Interface swaps in a minibinder designed against Endonuclease III

The target was Endonuclease III from Lentisphaerota, possibly a single domain of the protein.

Target sequence: MKVLERRKDYICVEIYRTLFSIYGKVKCPLFYRTPFQLLISVILSAQCTDERVNKTVSGLFAKYPDSMALSEADVNEIEKIIKPIGLYKIKAKNIINAAKKLNEEFGGEIPETIEKLTELPGVGRKTANVIISHLFDGYGFAVDTHVNRVLNRIGIVNTHNPYKIEMLIMKLMSHESLGNFSLLLIMHGRNTCLARTPKCPDCAINNLCRKRL

Starting binder sequence: SDEEEFKEFLKEWMENQKENGKKNPELDKLYKEMAKEIKKAKDADDAFLIFKKYSRKFQEVLRRQ

A model of the two together, with the target as the first chain:
Amino acid sequence: MKVLERRKDYICVEIYRTLFSIYGKVKCPLFYRTPFQLLISVILSAQCTDERVNKTVSGLFAKYPDSMALSEADVNEIEKIIKPIGLYKIKAKNIINAAKKLNEEFGGEIPETIEKLTELPGVGRKTANVIISHLFDGYGFAVDTHVNRVLNRIGIVNTHNPYKIEMLIMKLMSHESLGNFSLLLIMHGRNTCLARTPKCPDCAINNLCRKRL
Amino acid sequence: SDEEEFKEFLKEWMENQKENGKKNPELDKLYKEMAKEIKKAKDADDAFLIFKKYSRKFQEVLRRQ
């Protein structure tokens, strides 16, 4: 294996170890009791705060606790319930249709692969990786704006394309670590490697970072 | 090439540790020790092992601050 790739492997593992010592296994901030409820919460969370989603979904899941119930829902009733969430009209259609497709094509069970998850309405690659990271240990490396910023600043990647970043990191990290790694990088981006004023003097991974600010 | 890119990385990394040493005597001592070992490195593989050794030592000191 080439020295450059061994360097990138080493740095990724050390970043993971260091951030894990701070944050541990990152808990899902979204409310859910079942894998189906997680799927719906993640779809609703697009361009919306976790707090707003959590406030909304308790009422939603009280009336529509599973895919059978939601698949038969009146879209106008769903819109009414989720109205506080941004883009609620398209999200209402998407979660109803995702529930239908889940029942019709996946036996009511959440599929475990990105390919199958992205067949569901409202589920893109980022959403699929989030779901996998919380439900199916290992495969999901979600690339949001925090992950993108942090990895480019460290210098492990030199691209802002989320798919290219995902592919590069999947080569460097074990499947078991990928999901939590993305979540650790998000926490780091929120708390330390800030968009406007990164806290580099206080950064636990300072000596591993090329500081491509 | 791979070796050229690694040498450029190593140069940058060493400069960063040198700057950190200006404000912390323990980091300065580690930098000087690391710099001596890097001068003796036979090839990129040897330099990489030295990098791993000292990156952990720097990490330990930085964590305690």

All structures and binding outcomes described here were computed, not measured.

The first variant combined Q17S, F48D and K52I and was predicted to bind far less avidly than the starting design. It could not be placed reliably on the target. In the starting binder, Gln17 had rested against target Asn207, Lys52 against target Tyr10, and Phe48, on helix 3, against target Val3, Arg6, Arg7 and Tyr10. A small, charged aspartate probably could not replace that broad aromatic surface, although the other swaps may have contributed.

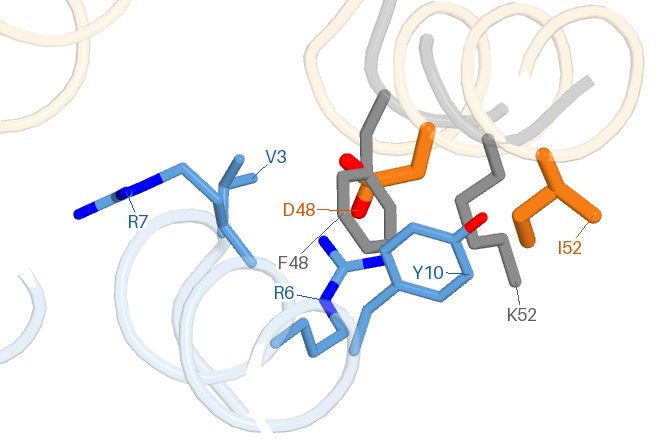
F48D and K52I overlaid on the earlier pose near target Val3, Arg6, Arg7 and Tyr10, with old side chains in gray, new ones in orange and target residues in blue. Only one of the repeated predictions is pictured each time, with dashes for its possible hydrogen bonds; the text follows the consensus of the predictions, so the two can differ.

Introducing Q17R and F58L left the predicted affinity about the same. Binder Arg17 traded the glutamine's contact with target Asn207 for hydrogen bonds to target Asn206 and Cys209 and contact with Lys211, while binder Leu58 still met Asn207. Further along helix 1, binder Asp2, Phe6 and Phe9 lost contact with target Lys2, Val3 and Arg7, respectively. Gains and losses may have cancelled, and the starting design remained the running best.

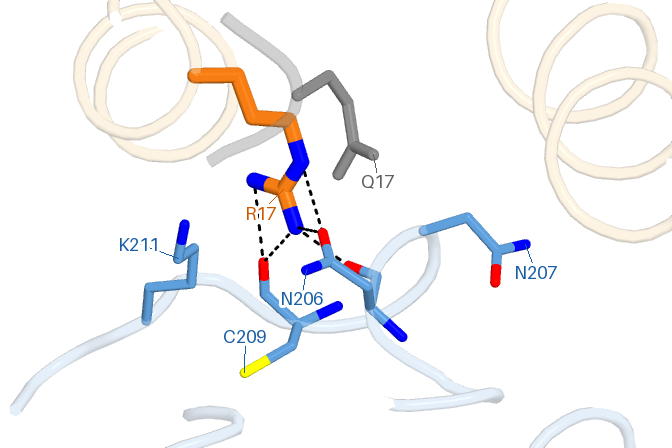
Q17R near target Asn206, Asn207, Cys209 and Lys211, with the old binder overlaid on the new pose.

The computed effect of D2K and E12L on binding was strongly detrimental, and no dependable complex emerged. Binder Asp2 had lain against target Lys2 and Leu4, and binder Glu12 had formed salt bridges with target Arg210 and Arg212. Both swaps removed negative charge opposite basic residues, a plausible cause of the loss.

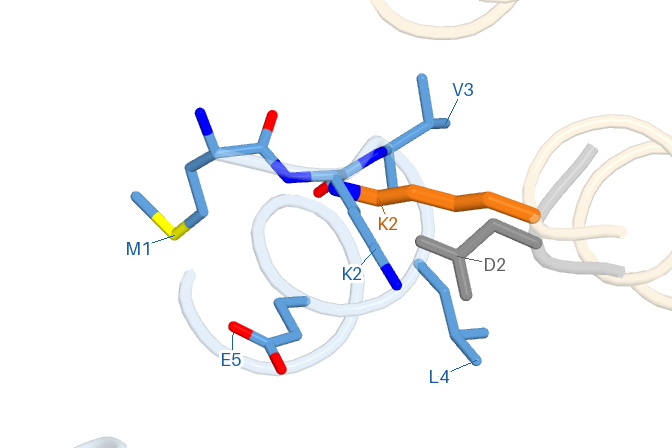
D2K overlaid on the earlier pose beside target Met1, Lys2, Val3, Leu4 and Glu5.

With F9D and D45Y, the predicted result was a large loss of binding. The binder's position became uncertain. Its Phe9 had touched target Arg7, Ile11 and Arg210, and its Asp45 had been paired with target Arg6. Tyrosine could not preserve that salt bridge, and aspartate at position 9 may have been too short to reach the arginines.

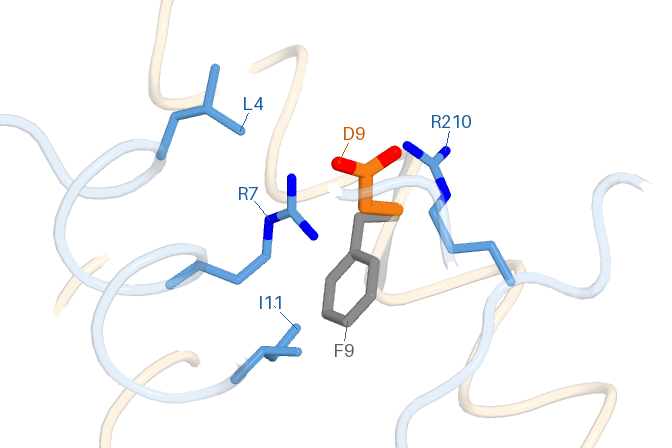
F9D overlaid on the earlier pose among target Leu4, Arg7, Ile11 and Arg210.

Once F9E, M34L and F51E were introduced, the modelled interaction strengthened, and this variant became the running best. Binder Glu9 gave up the ring's contact with target Ile11 but touched Leu4 and formed salt bridges with Arg7 and Arg210. Binder Glu51, on helix 3, exchanged contacts with target Tyr10 and Ile11 for a salt bridge to Arg7. Position 34, on helix 2, had no lasting target contact before or after. Long acidic side chains seemed to suit this basic patch, though no single swap could be credited.

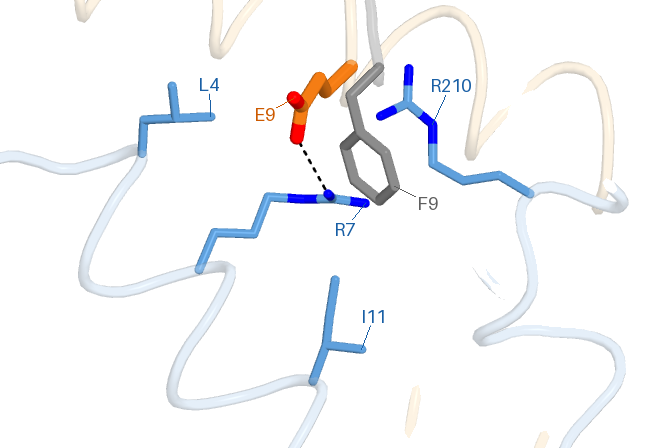
F9E among target Leu4, Arg7, Ile11 and Arg210.

E12Q with E51D was judged a large loss for predicted binding, and no trustworthy arrangement was found. Glutamine kept the length of binder Glu12 but lacked the charge that had paired it with target Arg210 and Arg212. Aspartate kept the charge of binder Glu51 but shortened its reach toward target Arg7. Either charge or reach could have been decisive.

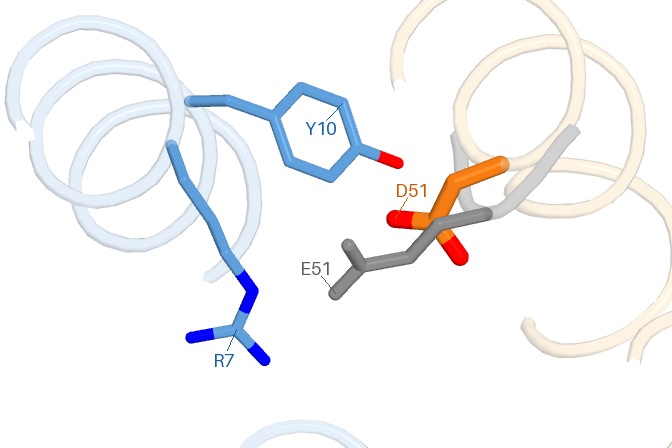
E51D overlaid on the earlier pose near target Arg7 and Tyr10.

The binder with K23R and L27W was expected to bind more avidly than the running best, and replaced it. On helix 2, binder Leu27 had made no persistent target contact, whereas the larger tryptophan reached target Asn207. Binder position 23 stayed out of regular contact. Elsewhere, binder Asn16 gained a hydrogen bond to the backbone of target Cys209, and binder Arg56 no longer lay near the like-charged target Arg17. The added surface against Asn207 was a plausible, though unisolated, source of the gain.

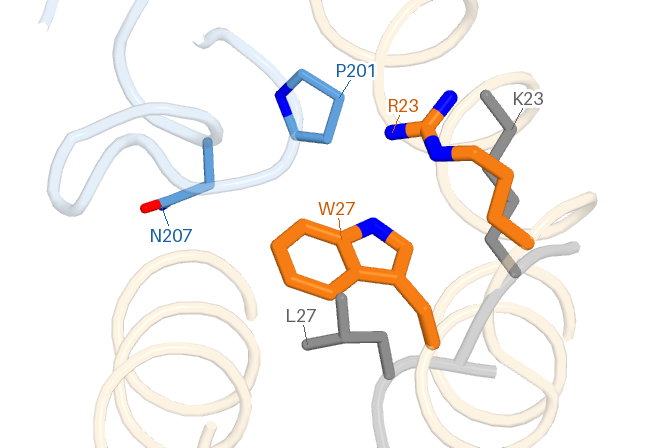
L27W and K23R with target Pro201 and Asn207.

Introducing S55W, R56K and Q59N sharply lowered the predicted affinity. Binder Ser55 had sat against target Tyr10 and hydrogen-bonded to Asn207. Tryptophan instead met target Ile11, Leu208, Cys209 and Arg210, and the binder shifted. Its Lys56 only grazed target Asn207, its Asn59 reached Asn206 and Lys211, and its Glu9 lost Leu4 and Arg210, the latter now pairing with binder Glu51. The bulky ring may have displaced the binder from a better fit.

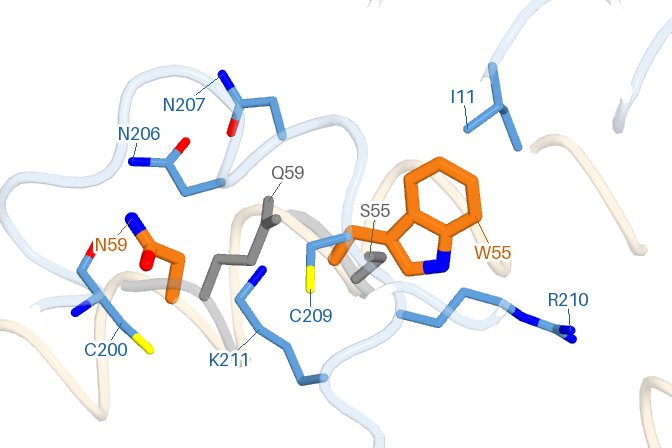
S55W and Q59N near target Ile11, Asn206, Asn207, Cys209, Arg210 and Lys211, with the old binder overlaid on the new pose.

The predicted effect of S55L and F58Y was highly unfavorable, leaving the complex poorly defined. Leucine added bulk where binder Ser55 had fitted by target Tyr10 and Asn207, and had no hydroxyl for hydrogen bonding. Tyrosine added a hydroxyl to binder Phe58, also against Asn207. Crowding at either position could have been responsible.

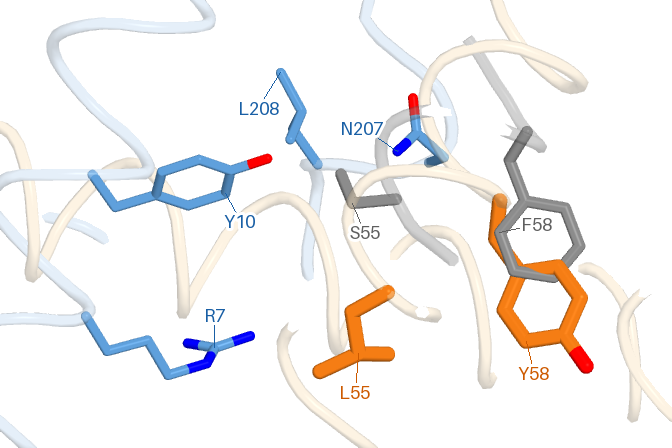
S55L and F58Y overlaid on the earlier pose near target Arg7, Tyr10, Asn207 and Leu208.

When the binder took on E12M and F58N, the computed result was a large drop in binding. Its uncharged Met12 lost the salt bridges to target Arg210 and Arg212, and its Asn58 only brushed target Asn207. The binder moved, separating its Glu9, Asn16 and Trp27 from target Leu4, Cys209 and Asn207, respectively. An ionic anchor and a nonpolar support had apparently been removed together.

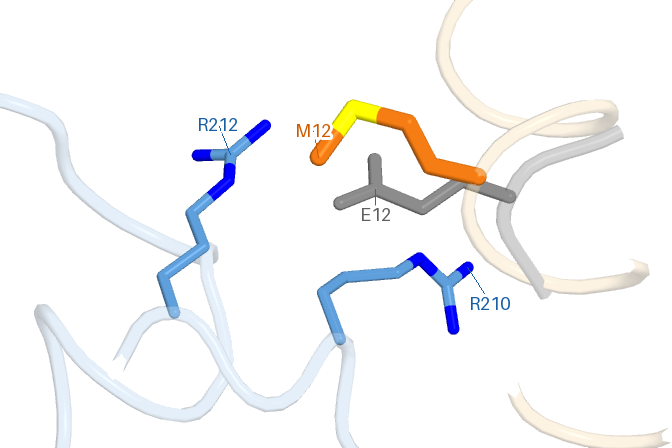
E12M opposite target Arg210 and Arg212.

After F6R and F58Y were introduced, the predicted interaction weakened greatly, and no convincing binding mode remained. Binder Phe6 had leaned on target Val3 and Arg7, so arginine there probably brought positive charge into an already basic patch. However, F58Y, beside target Asn207, had also been present in an earlier large loss and could have been the cause.

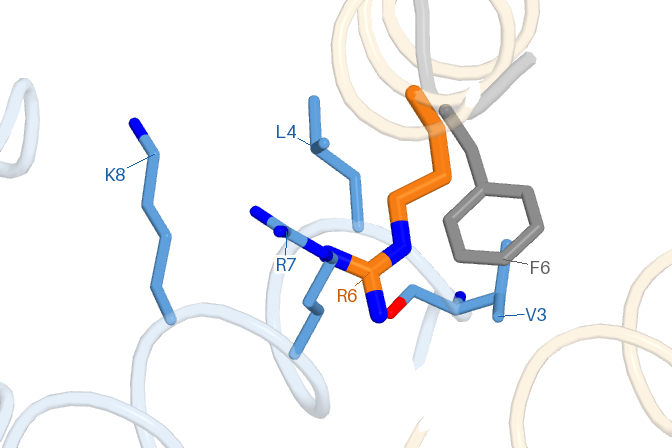
F6R overlaid on the earlier pose near target Val3, Leu4, Arg7 and Lys8.

F48W with S55N amounted to a severe loss for modelled binding, with no reliable placement. Both swaps enlarged helix 3 side chains already touching the target: Phe48 at target Val3, Arg6, Arg7 and Tyr10, and Ser55 at target Tyr10 and Asn207. Every larger residue tried at position 55 had accompanied a loss, suggesting limited room, although none was tried alone.

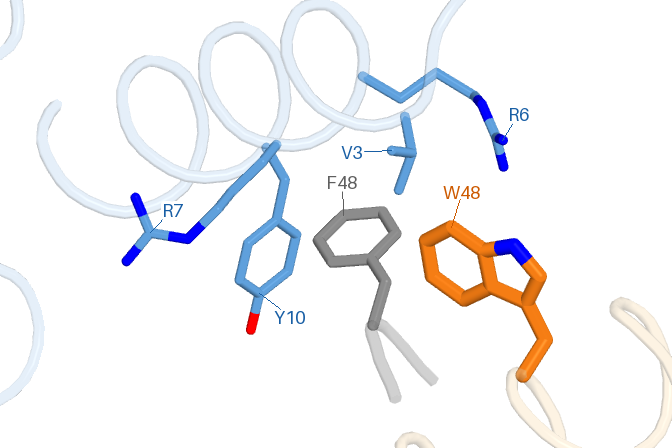
F48W overlaid on the earlier pose against target Val3, Arg6, Arg7 and Tyr10.

The binder with E12D and F48Y was predicted to bind less avidly than the running best. Its shorter Asp12 kept the salt bridge to target Arg212 and still touched Arg210, but no longer paired with it. Its Tyr48 retained target Val3 and Arg7 and gained Leu4, while losing Arg6 and Tyr10. New bonds from binder Glu9 to target Lys8 and from binder Asn16 to target Asn206 apparently did not compensate.

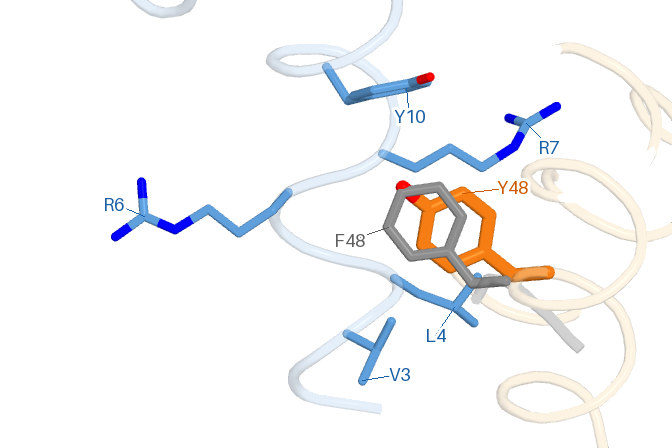
F48Y among target Val3, Leu4, Arg6, Arg7 and Tyr10.

Introducing F48D and Q65Y greatly reduced the computed affinity and gave no credible complex. Binder Gln65, at the chain's end, had only skimmed target Pro201 and Asp202. The likelier cause was therefore removal of the binder's Phe48 ring from target Val3, Arg6, Arg7 and Tyr10, where nearby arginines did not seem enough to make aspartate suitable.

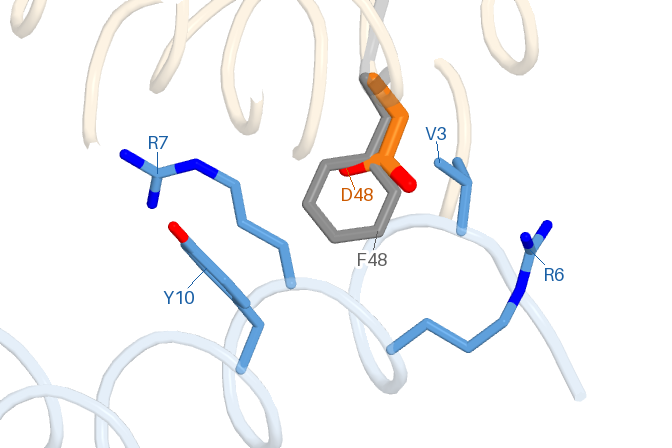
F48D overlaid on the earlier pose against target Val3, Arg6, Arg7 and Tyr10.

The predicted effect of L49E and Q59G was favorable, and this variant became the running best. Binder position 49 had no sustained target contact in either form. Binder Gln59 had by then only grazed target Glu14, Thr18, Asn207 and Leu208, and glycine kept just a slight touch on Asn207. Binder Asn16 gained hydrogen bonds to target Asn206 and contact with Lys211, while binder Gln17 lost Asn207 and Ser55 kept only its backbone hydrogen bond to it. The contacts did not clearly explain the gain.

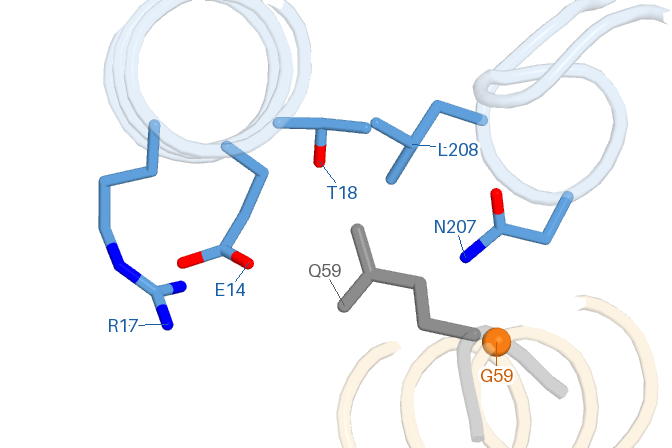
Q59G near target Glu14, Arg17, Thr18, Asn207 and Leu208.

With E12D, K52P and Q65N, the expected result was a large loss of binding, and the binder's placement was unresolved. Its Glu12 had paired with target Arg210 and Arg212, its Lys52 had lain along target Tyr10, and its Gln65 had scarcely reached target Pro201. Because E12D had earlier been compatible with a defined complex, disruption of helix 3 by proline was a reasonable suspect.

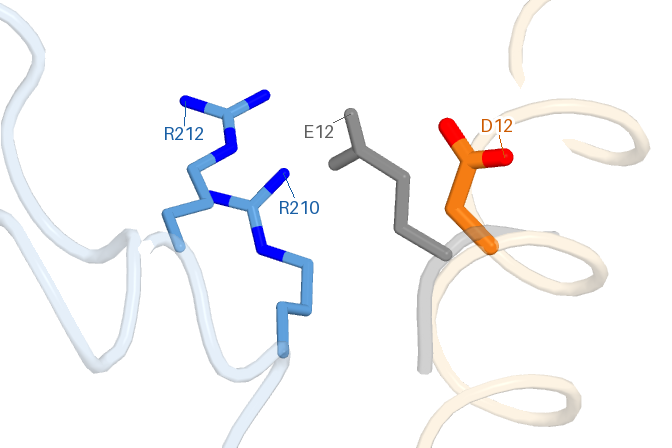
E12D overlaid on the earlier pose opposite target Arg210 and Arg212.

The best design overall carried F9E, K23R, L27W, M34L, L49E, F51E and Q59G. It was predicted to bind far better than the starting design, through a confidently modelled interface.

Final binder sequence: SDEEEFKEELKEWMENQKENGKRNPEWDKLYKELAKEIKKAKDADDAFEIEKKYSRKFGEVLRRQ

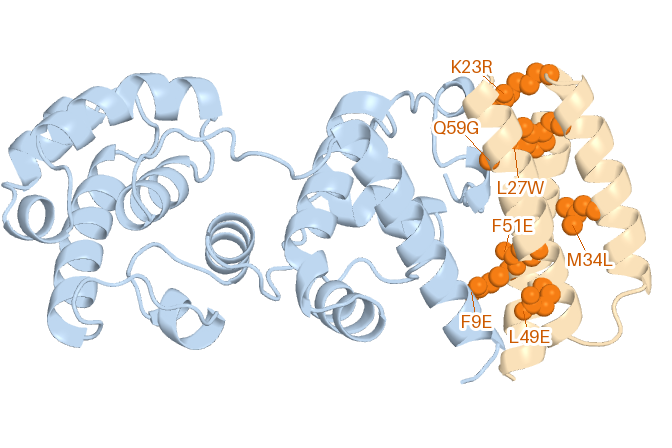
The final complex, with the target in pale blue, the binder in pale orange and side chains that differ from the start as orange spheres.

Taken together, the predictions favored a binder that met the target's arginines with acidic side chains: Glu9 for target Arg7 and Arg210, Glu12 for Arg210 and Arg212, Glu51 for Arg7, and Asp45 for Arg6. They favored keeping binder Phe6 and Phe48 against target Val3 and Arg7, with Phe48 also covering Arg6 and Tyr10. Around target Asn206 and Asn207, the preferred design offered hydrogen bonds from Trp13, Asn16, Asn20 and a small Ser55, nonpolar surface from Trp27 and Leu62, and glycine at position 59.

The predictions disfavored variants that shortened or neutralized those glutamates, placed positive charge at binder positions 2 or 6, replaced Phe48, enlarged Ser55, put tyrosine or asparagine at position 58, or introduced proline into helix 3. Since the swaps were always made in combination, each preference remained an inference.